The target is an HK97 gp10 family phage protein from Oscillospiraceae, possibly a single domain of it.

Target sequence: MIKVTVKLDKAAIAKIEKAVLDSAKAAMEQVVTEVQNTAPLDQGDLVNGIFVRSEKSGNTVIATIDHSALYSRYLYYGKLMIDPNTKSAWAKSGIKKEVTDKKLKFRNGRTDHWLEPYITGDKKDFVKNSFTKIFKGKTGV

Starting binder sequence: MSFFYQRAHPTVDDVFEEVKDENGKKKKKKYRKVKYTWSIEIPLSLIVLAAMLIKLLKKNGGITSEDLKEIVKKLLKTLLKLYSKQ

Co-folded model of the target and the binder:
């Protein structure tokens, strides 16, 4: 009769939990690496400000791609932003731009909706596959 | 469907700034700082359960289905106690 030997070395559980957290973060970071070439590039603030944050909350690991650029949502949906006084796309430091209904054009093969391929599009399995490969490497499973 | 739950949504902050109208009277103008986020959520107990079972099976070779059921039941009880404290 085999006794259950996985009772429970809290250290073994904690090690696997850390591997889940680290693998989730790393898998999302692989998305960030890929979108360095597809997200809009102007002065680099958007692309250089795409990052992953991760946390453990109860029974859940949460890994999040976030953007330090505060206008990232408008660029994600491809909308033009303007200085409300001059109506120009350029604004002085400290001026808060307003969103218009006009669509932006992007250069060098870059686009809006840079995360959508990985959320719902043709790369929707990318994060799952990345997580699985990394997690197997970390844990030996 | 994967074992991941996903959320993709804007994060919206309201910021107020004082401006002067054409009469020089101060008023507050509302600005919105809007970011985009995408999150995945991974259930820990299920992944830990699966990982520990796989490592056990690799260490001990094959086991009978009755032994497996007993191991899963015992491990599930332990993990439920562990995560229910949160």

All structures and outcomes here are computed predictions, untested by experiment.

## Mutant 1

Problem: Is Lys35Leu with Ser39Leu predicted to gain affinity over the starting binder, our first reference?

Solution: No, predicted affinity falls. On the binder's second strand, Lys35 loses its salt bridge to target Asp66 and its packing on Leu70, while Ser39 loses its hydrogen bond to target Thr64. Leucine can form neither polar link, but either mutation could be responsible.

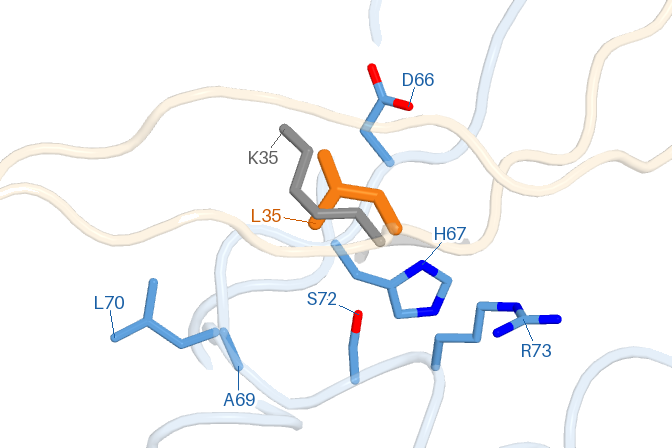
Lys35Leu near target Asp66 and Leu70, with the old side chain gray, the new one orange and target residues blue. Here and below, any dashes link polar atoms that lie close in one sampled model; the text goes by what most predictions agree on, which may be fewer bonds.

## Mutant 2

Problem: Summarise the predicted binding consequence of Glu41Ile.

Solution: Reduced binding is predicted. Glu41, on the second strand, rests against target Thr60 and Ile62. Isoleucine only grazes the target's Asn59 and Thr60, and the binder docks differently, so its branched shape may fit poorly here.

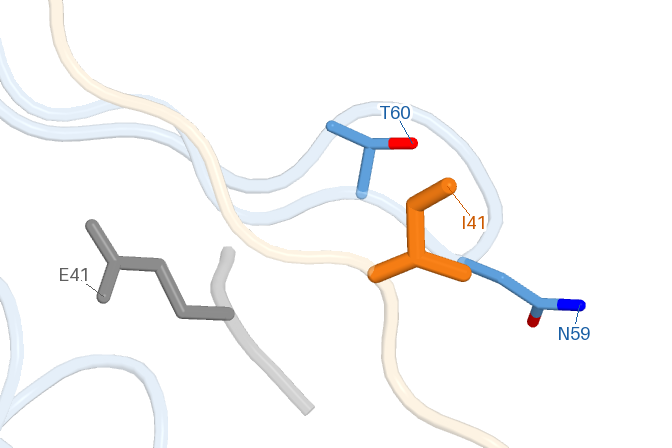
Glu41Ile beside target Asn59 and Thr60, with the old binder overlaid on the new pose.

## Mutant 3

Problem: I need predicted binding at least as good as the reference's. Does Lys35Gln clear that bar?

Solution: Yes, it roughly matches it, and the reference stays. Glutamine replaces the salt bridge with hydrogen bonds to target Asp66 and the His67 backbone, suggesting that this position needs no positive charge.

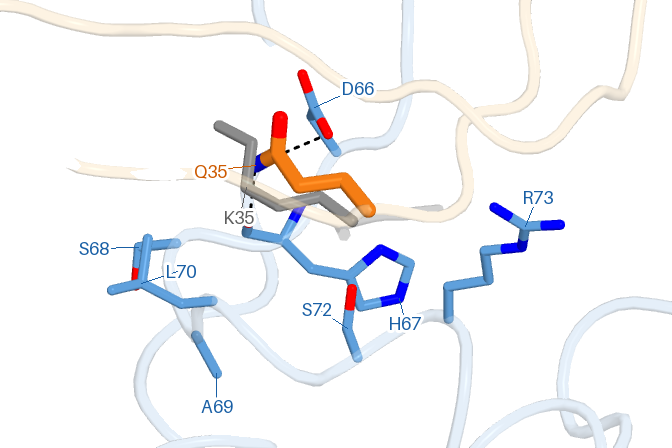
Lys35Gln near target Asp66, His67 and Leu70.

## Mutant 4

Problem: Leu82Tyr would impair recognition of the target. True?

Solution: Not true; predicted recognition improves, and this mutant becomes the reference. In the binder's second helix, Leu82 touches target Ile13, whereas the larger tyrosine reaches the target's Leu8 and Lys10. Binder Lys74 also gains a hydrogen bond to the target's Val4 backbone. The ring probably helps secure the target's N-terminal stretch.

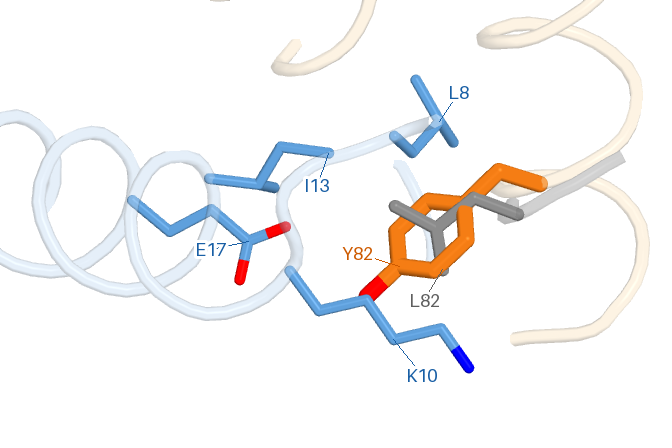
Leu82Tyr among target Leu8, Lys10 and Ile13.

## Mutant 5

Problem: A colleague expects Ile47Gln with Ile71Val to bind more poorly than the reference. Do the predictions agree?

Solution: Yes, predicted binding is far poorer. Ile47, in the first helix, lies against target Val20 and Phe135, and polar glutamine abandons this hydrophobic patch. In the second helix, valine gives up Ile71's faint contact with target Val4. The lost patch is a plausible cause, though neither mutation is isolated.

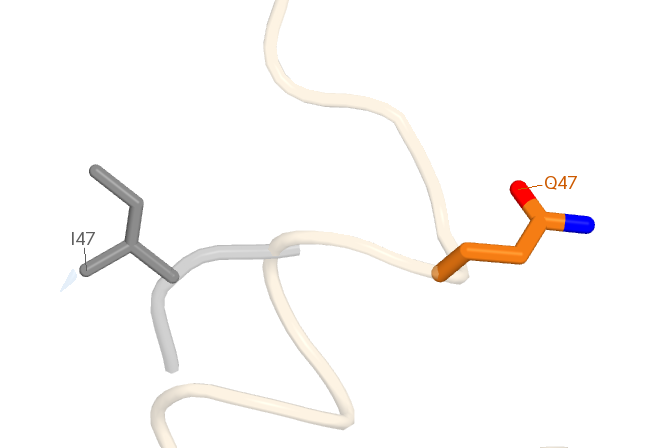
Ile47Gln, with the old binder overlaid on the new pose and no target residue near enough to draw.

## Mutant 6

Problem: If we introduce Lys25Pro, should we expect the binder to improve?

Solution: No, expect no meaningful change, so the reference stands. Proline often disrupts strands, but neither residue at this second-strand position keeps contact with the target, which may explain the tolerance.

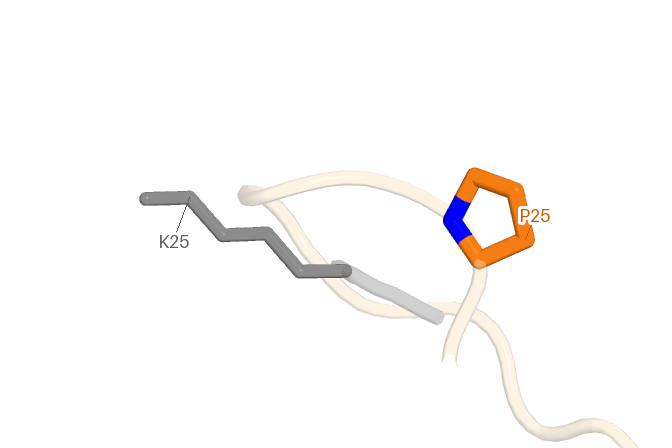
Lys25Pro, with the old binder overlaid on the new pose and no target residue within drawing range.

## Mutant 7

Problem: Is Gln6Ala with Ser39Asn a predicted gain-of-affinity pair?

Solution: No, it lowers predicted affinity. Alanine removes the first strand's light touch on target Tyr118 and Ile119. Asn39 leans on target Ile62 and Thr64 but, although polar, fails to reproduce serine's hydrogen bond. Serine's short reach may matter, though Gln6Ala could contribute.

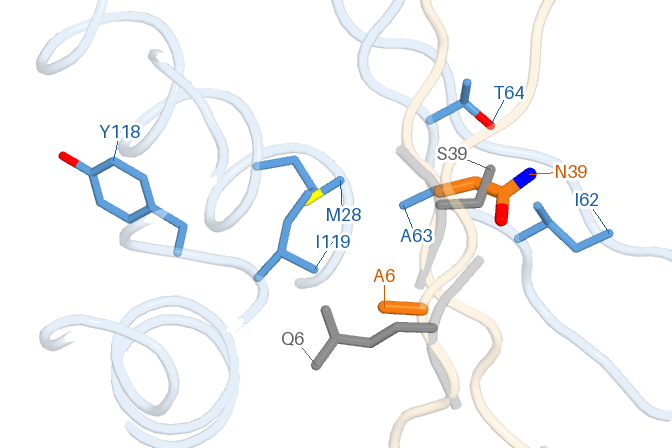
Ser39Asn and Gln6Ala with target Ile62, Thr64, Tyr118 and Ile119.

## Mutant 8

Problem: What do the predictions say about Ile40Val with Ile54Val?

Solution: Binding is predicted to weaken. On the second strand, Val40 keeps its contacts with target Met28 and Ala63 but no longer reaches Val127. In the first helix, Val54 still meets target Val141. Looser hydrophobic packing at position 40 is a likely, unproven cause.

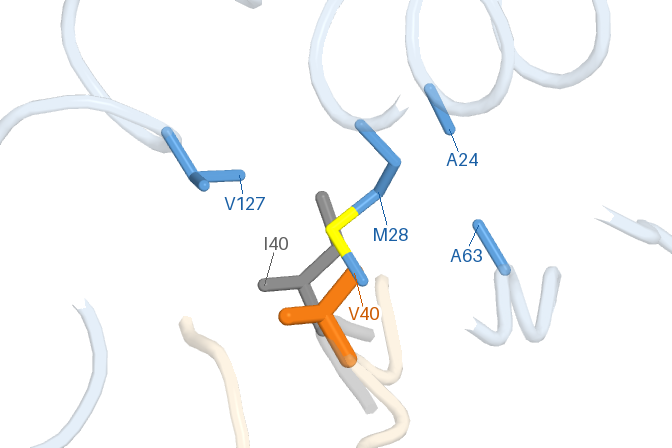
Ile40Val near target Met28, Ala63 and Val127.

## Mutant 9

Problem: Does Leu44Phe with Ile47Trp at least equal the reference in predicted binding?

Solution: No, it falls short. In the first helix, Phe44 keeps leucine's packing partners, including target Val20 and Val61, while Trp47 trades target Val20 for Phe131 and retains Phe135. Binder Ser45 loses its hydrogen bonds to target Asn59, suggesting that the added bulk displaces the start of the helix.

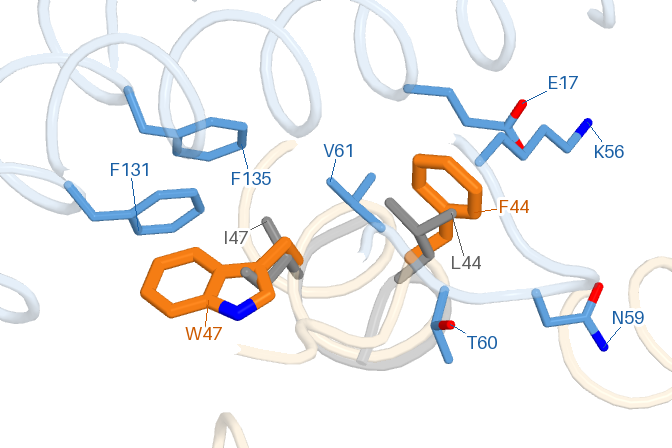
Leu44Phe and Ile47Trp with target Asn59, Val61, Phe131 and Phe135.

## Mutant 10

Problem: Tyr83Asn would impair recognition of the target. True?

Solution: True, according to the prediction. From the second helix, Tyr83 hydrogen-bonds to target Glu17 and lies against both Glu17 and Asn59. Asparagine merely brushes the latter and seems too short to replace the ring and its hydroxyl.

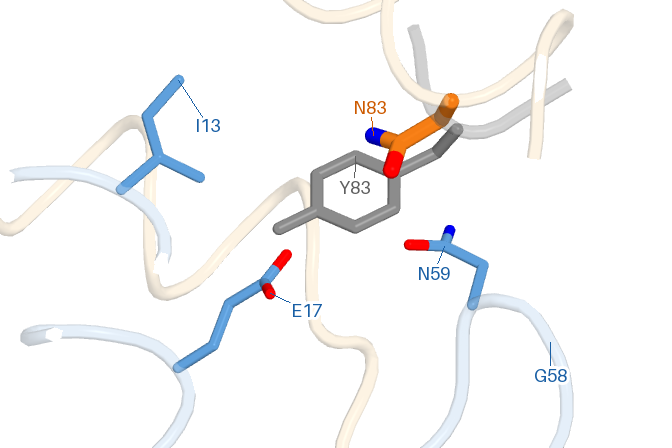
Tyr83Asn near target Glu17 and Asn59.

## Mutant 11

Problem: My colleague thinks Val48Leu binds more poorly than the reference. What is your opinion?

Solution: Predicted binding is comparable, and the reference is kept. This first-helix residue retains target Ile16 and adds Ile13, but binder Ala51 loses its own contact with target Ile16. Such gains and losses may cancel.

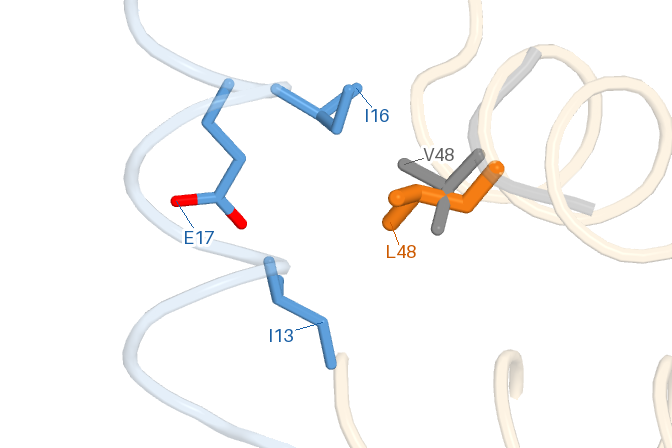
Val48Leu beside target Ile13 and Ile16.

## Mutant 12

Problem: Should we expect Tyr36Met to improve the binder?

Solution: No, expect much the same binding, so the reference remains. On the second strand, methionine keeps the backbone hydrogen bonds to target His67 and Ser72 and the contact with Tyr76. It exchanges the target's Tyr77 and Leu115 for packing on His67, so the ring appears dispensable.

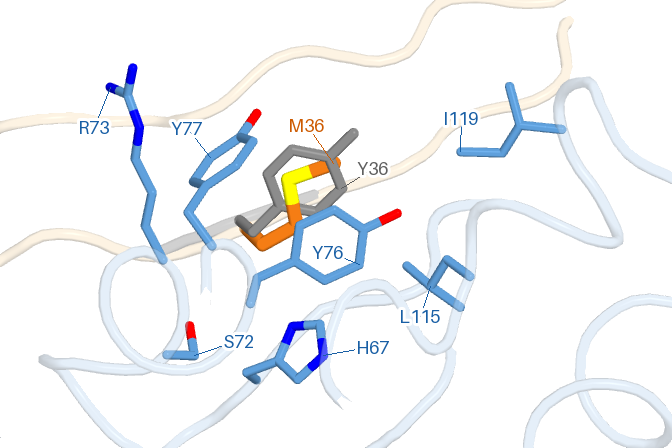
Tyr36Met near target His67, Ser72, Tyr76 and Leu115.

## Mutant 13

Problem: Is Ser39Ala with Leu75Pro predicted to raise affinity?

Solution: No, predicted affinity drops. Alanine still touches target Thr64 but has no hydroxyl to bond with it. Proline removes Leu75's slight contact with target Val6 and Leu8 and may distort the second helix. Every Ser39 replacement loses the hydrogen bond and fares worse, but each has a companion mutation.

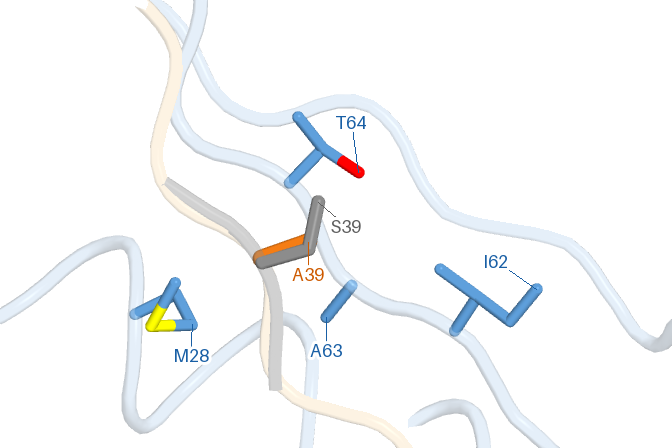
Ser39Ala near target Ile62 and Thr64.

## Mutant 14

Problem: Summarise the predicted effect of Glu41Leu with Ile47Val.

Solution: Enhanced binding is predicted, making this the new reference. Leu41 keeps target Thr60 but releases Ile62, while Val47 preserves the hydrophobic contacts with target Val20 and Phe135. Binder Arg32, Val34 and Tyr36 now pair backbone to backbone with target Tyr71, Ala69 and His67, respectively. This strand pairing may underlie the gain, though neither mutation can be credited alone.

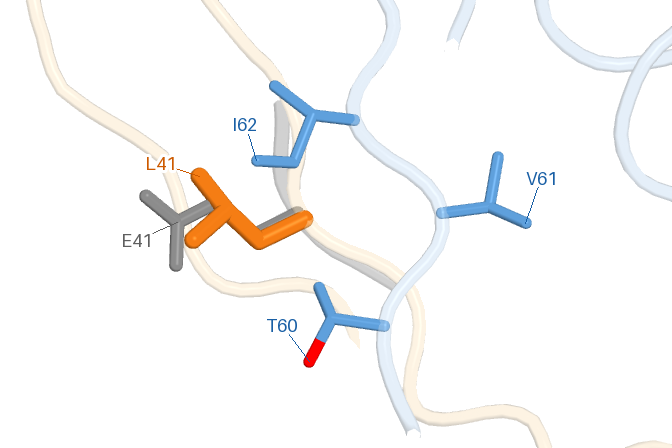
Glu41Leu beside target Thr60, Val61 and Ile62.

## Mutant 15

Problem: I need to match the reference's predicted binding. Does Leu80Glu suffice?

Solution: No, it falls below it. Leu80, in the second helix, only skims target Asn59, and glutamate makes no lasting contact. The distant strand pairing with target His67, Ala69 and Tyr71 also disappears, which the local contacts do not explain.

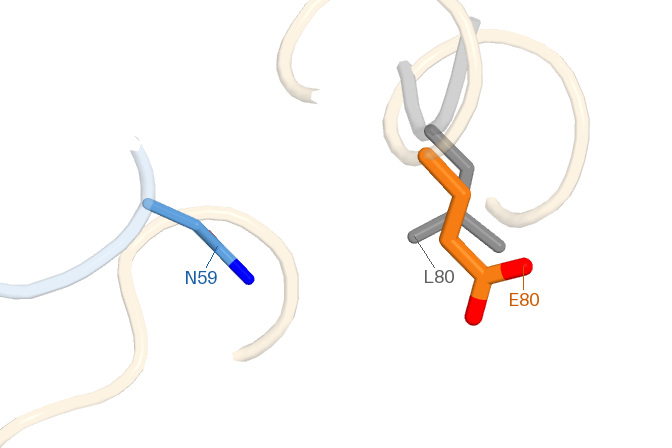
Leu80Glu near target Asn59.

## Mutant 16

Problem: Lys26Thr with Tyr36Asn would impair recognition. True?

Solution: Not true; predicted recognition stays steady, and the reference is unchanged. Second-strand position 26 stays clear of the target with either residue. Asn36 gives up tyrosine's packing on target Leu115 and Ile119 but adds a side-chain hydrogen bond to His67, which may compensate.

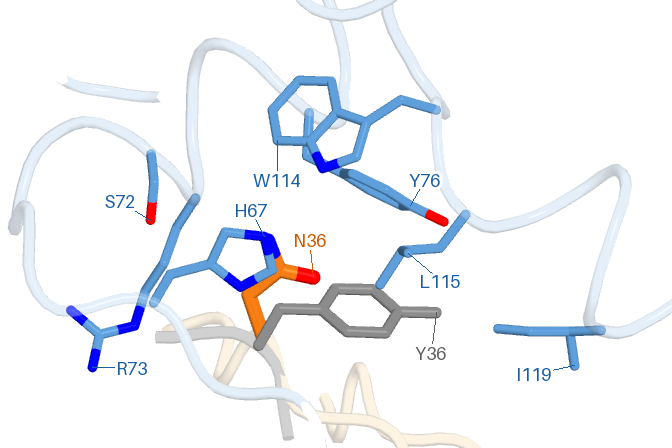
Tyr36Asn near target His67, Leu115 and Ile119.

## Mutant 17

Problem: My colleague predicts poorer binding for Met52Leu with Ile71Lys. Does the model agree?

Solution: Yes, predicted binding is much poorer. In the first helix, residue 52 shifts from target Ile13 to Ile16. Lys71 still touches target Val4, but brings a charge to a hydrophobic contact. The strand pairing with target His67, Ala69 and Tyr71 is lost too. Both mutants altering Ile71 suffer heavily, which implicates it without isolating it.

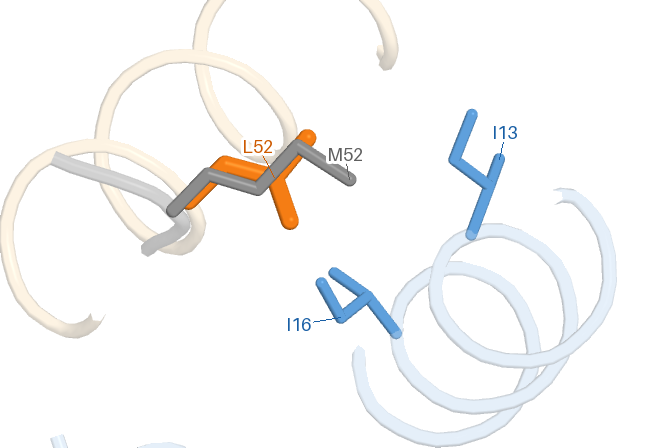
Met52Leu beside target Ile13 and Ile16.

## What the target wants

The best design is mutant 14, carrying Glu41Leu, Ile47Val and Leu82Tyr. It is predicted to bind far better than the starting binder, with a confidently modelled interface.

Final binder sequence: MSFFYQRAHPTVDDVFEEVKDENGKKKKKKYRKVKYTWSILIPLSLVVLAAMLIKLLKKNGGITSEDLKEIVKKLLKTLLKYYSKQ

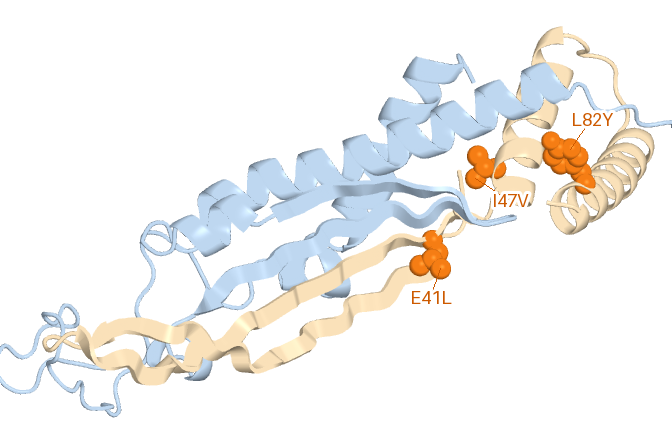
The final complex, with the target pale blue, the binder pale orange and side chains that differ from the start as orange spheres.

The predictions favor a binder strand paired with the target's backbone between Val61 and Tyr71. Along it, binder Trp38, never varied, and Ile40 cover hydrophobic target residues including Met28 and Val127, while Ser39 supplies a small hydroxyl for target Thr64. Binder position 35 accepts lysine or glutamine, and position 36 tolerates aromatic, aliphatic or polar residues.

In the binder's helices, the predictions favor medium-sized aliphatic residues at 44 and 47 against target Val20, and tyrosines at 82 and 83 reaching target Leu8 and Glu17, respectively. They argue against isoleucine at 41, glutamate at 80 and asparagine at 83. Paired mutations also suggest avoiding polarity at 47, aromatic bulk at 44 and 47 together, a shorter side chain at 40, proline at 75, and replacement of Ser39 or Ile71.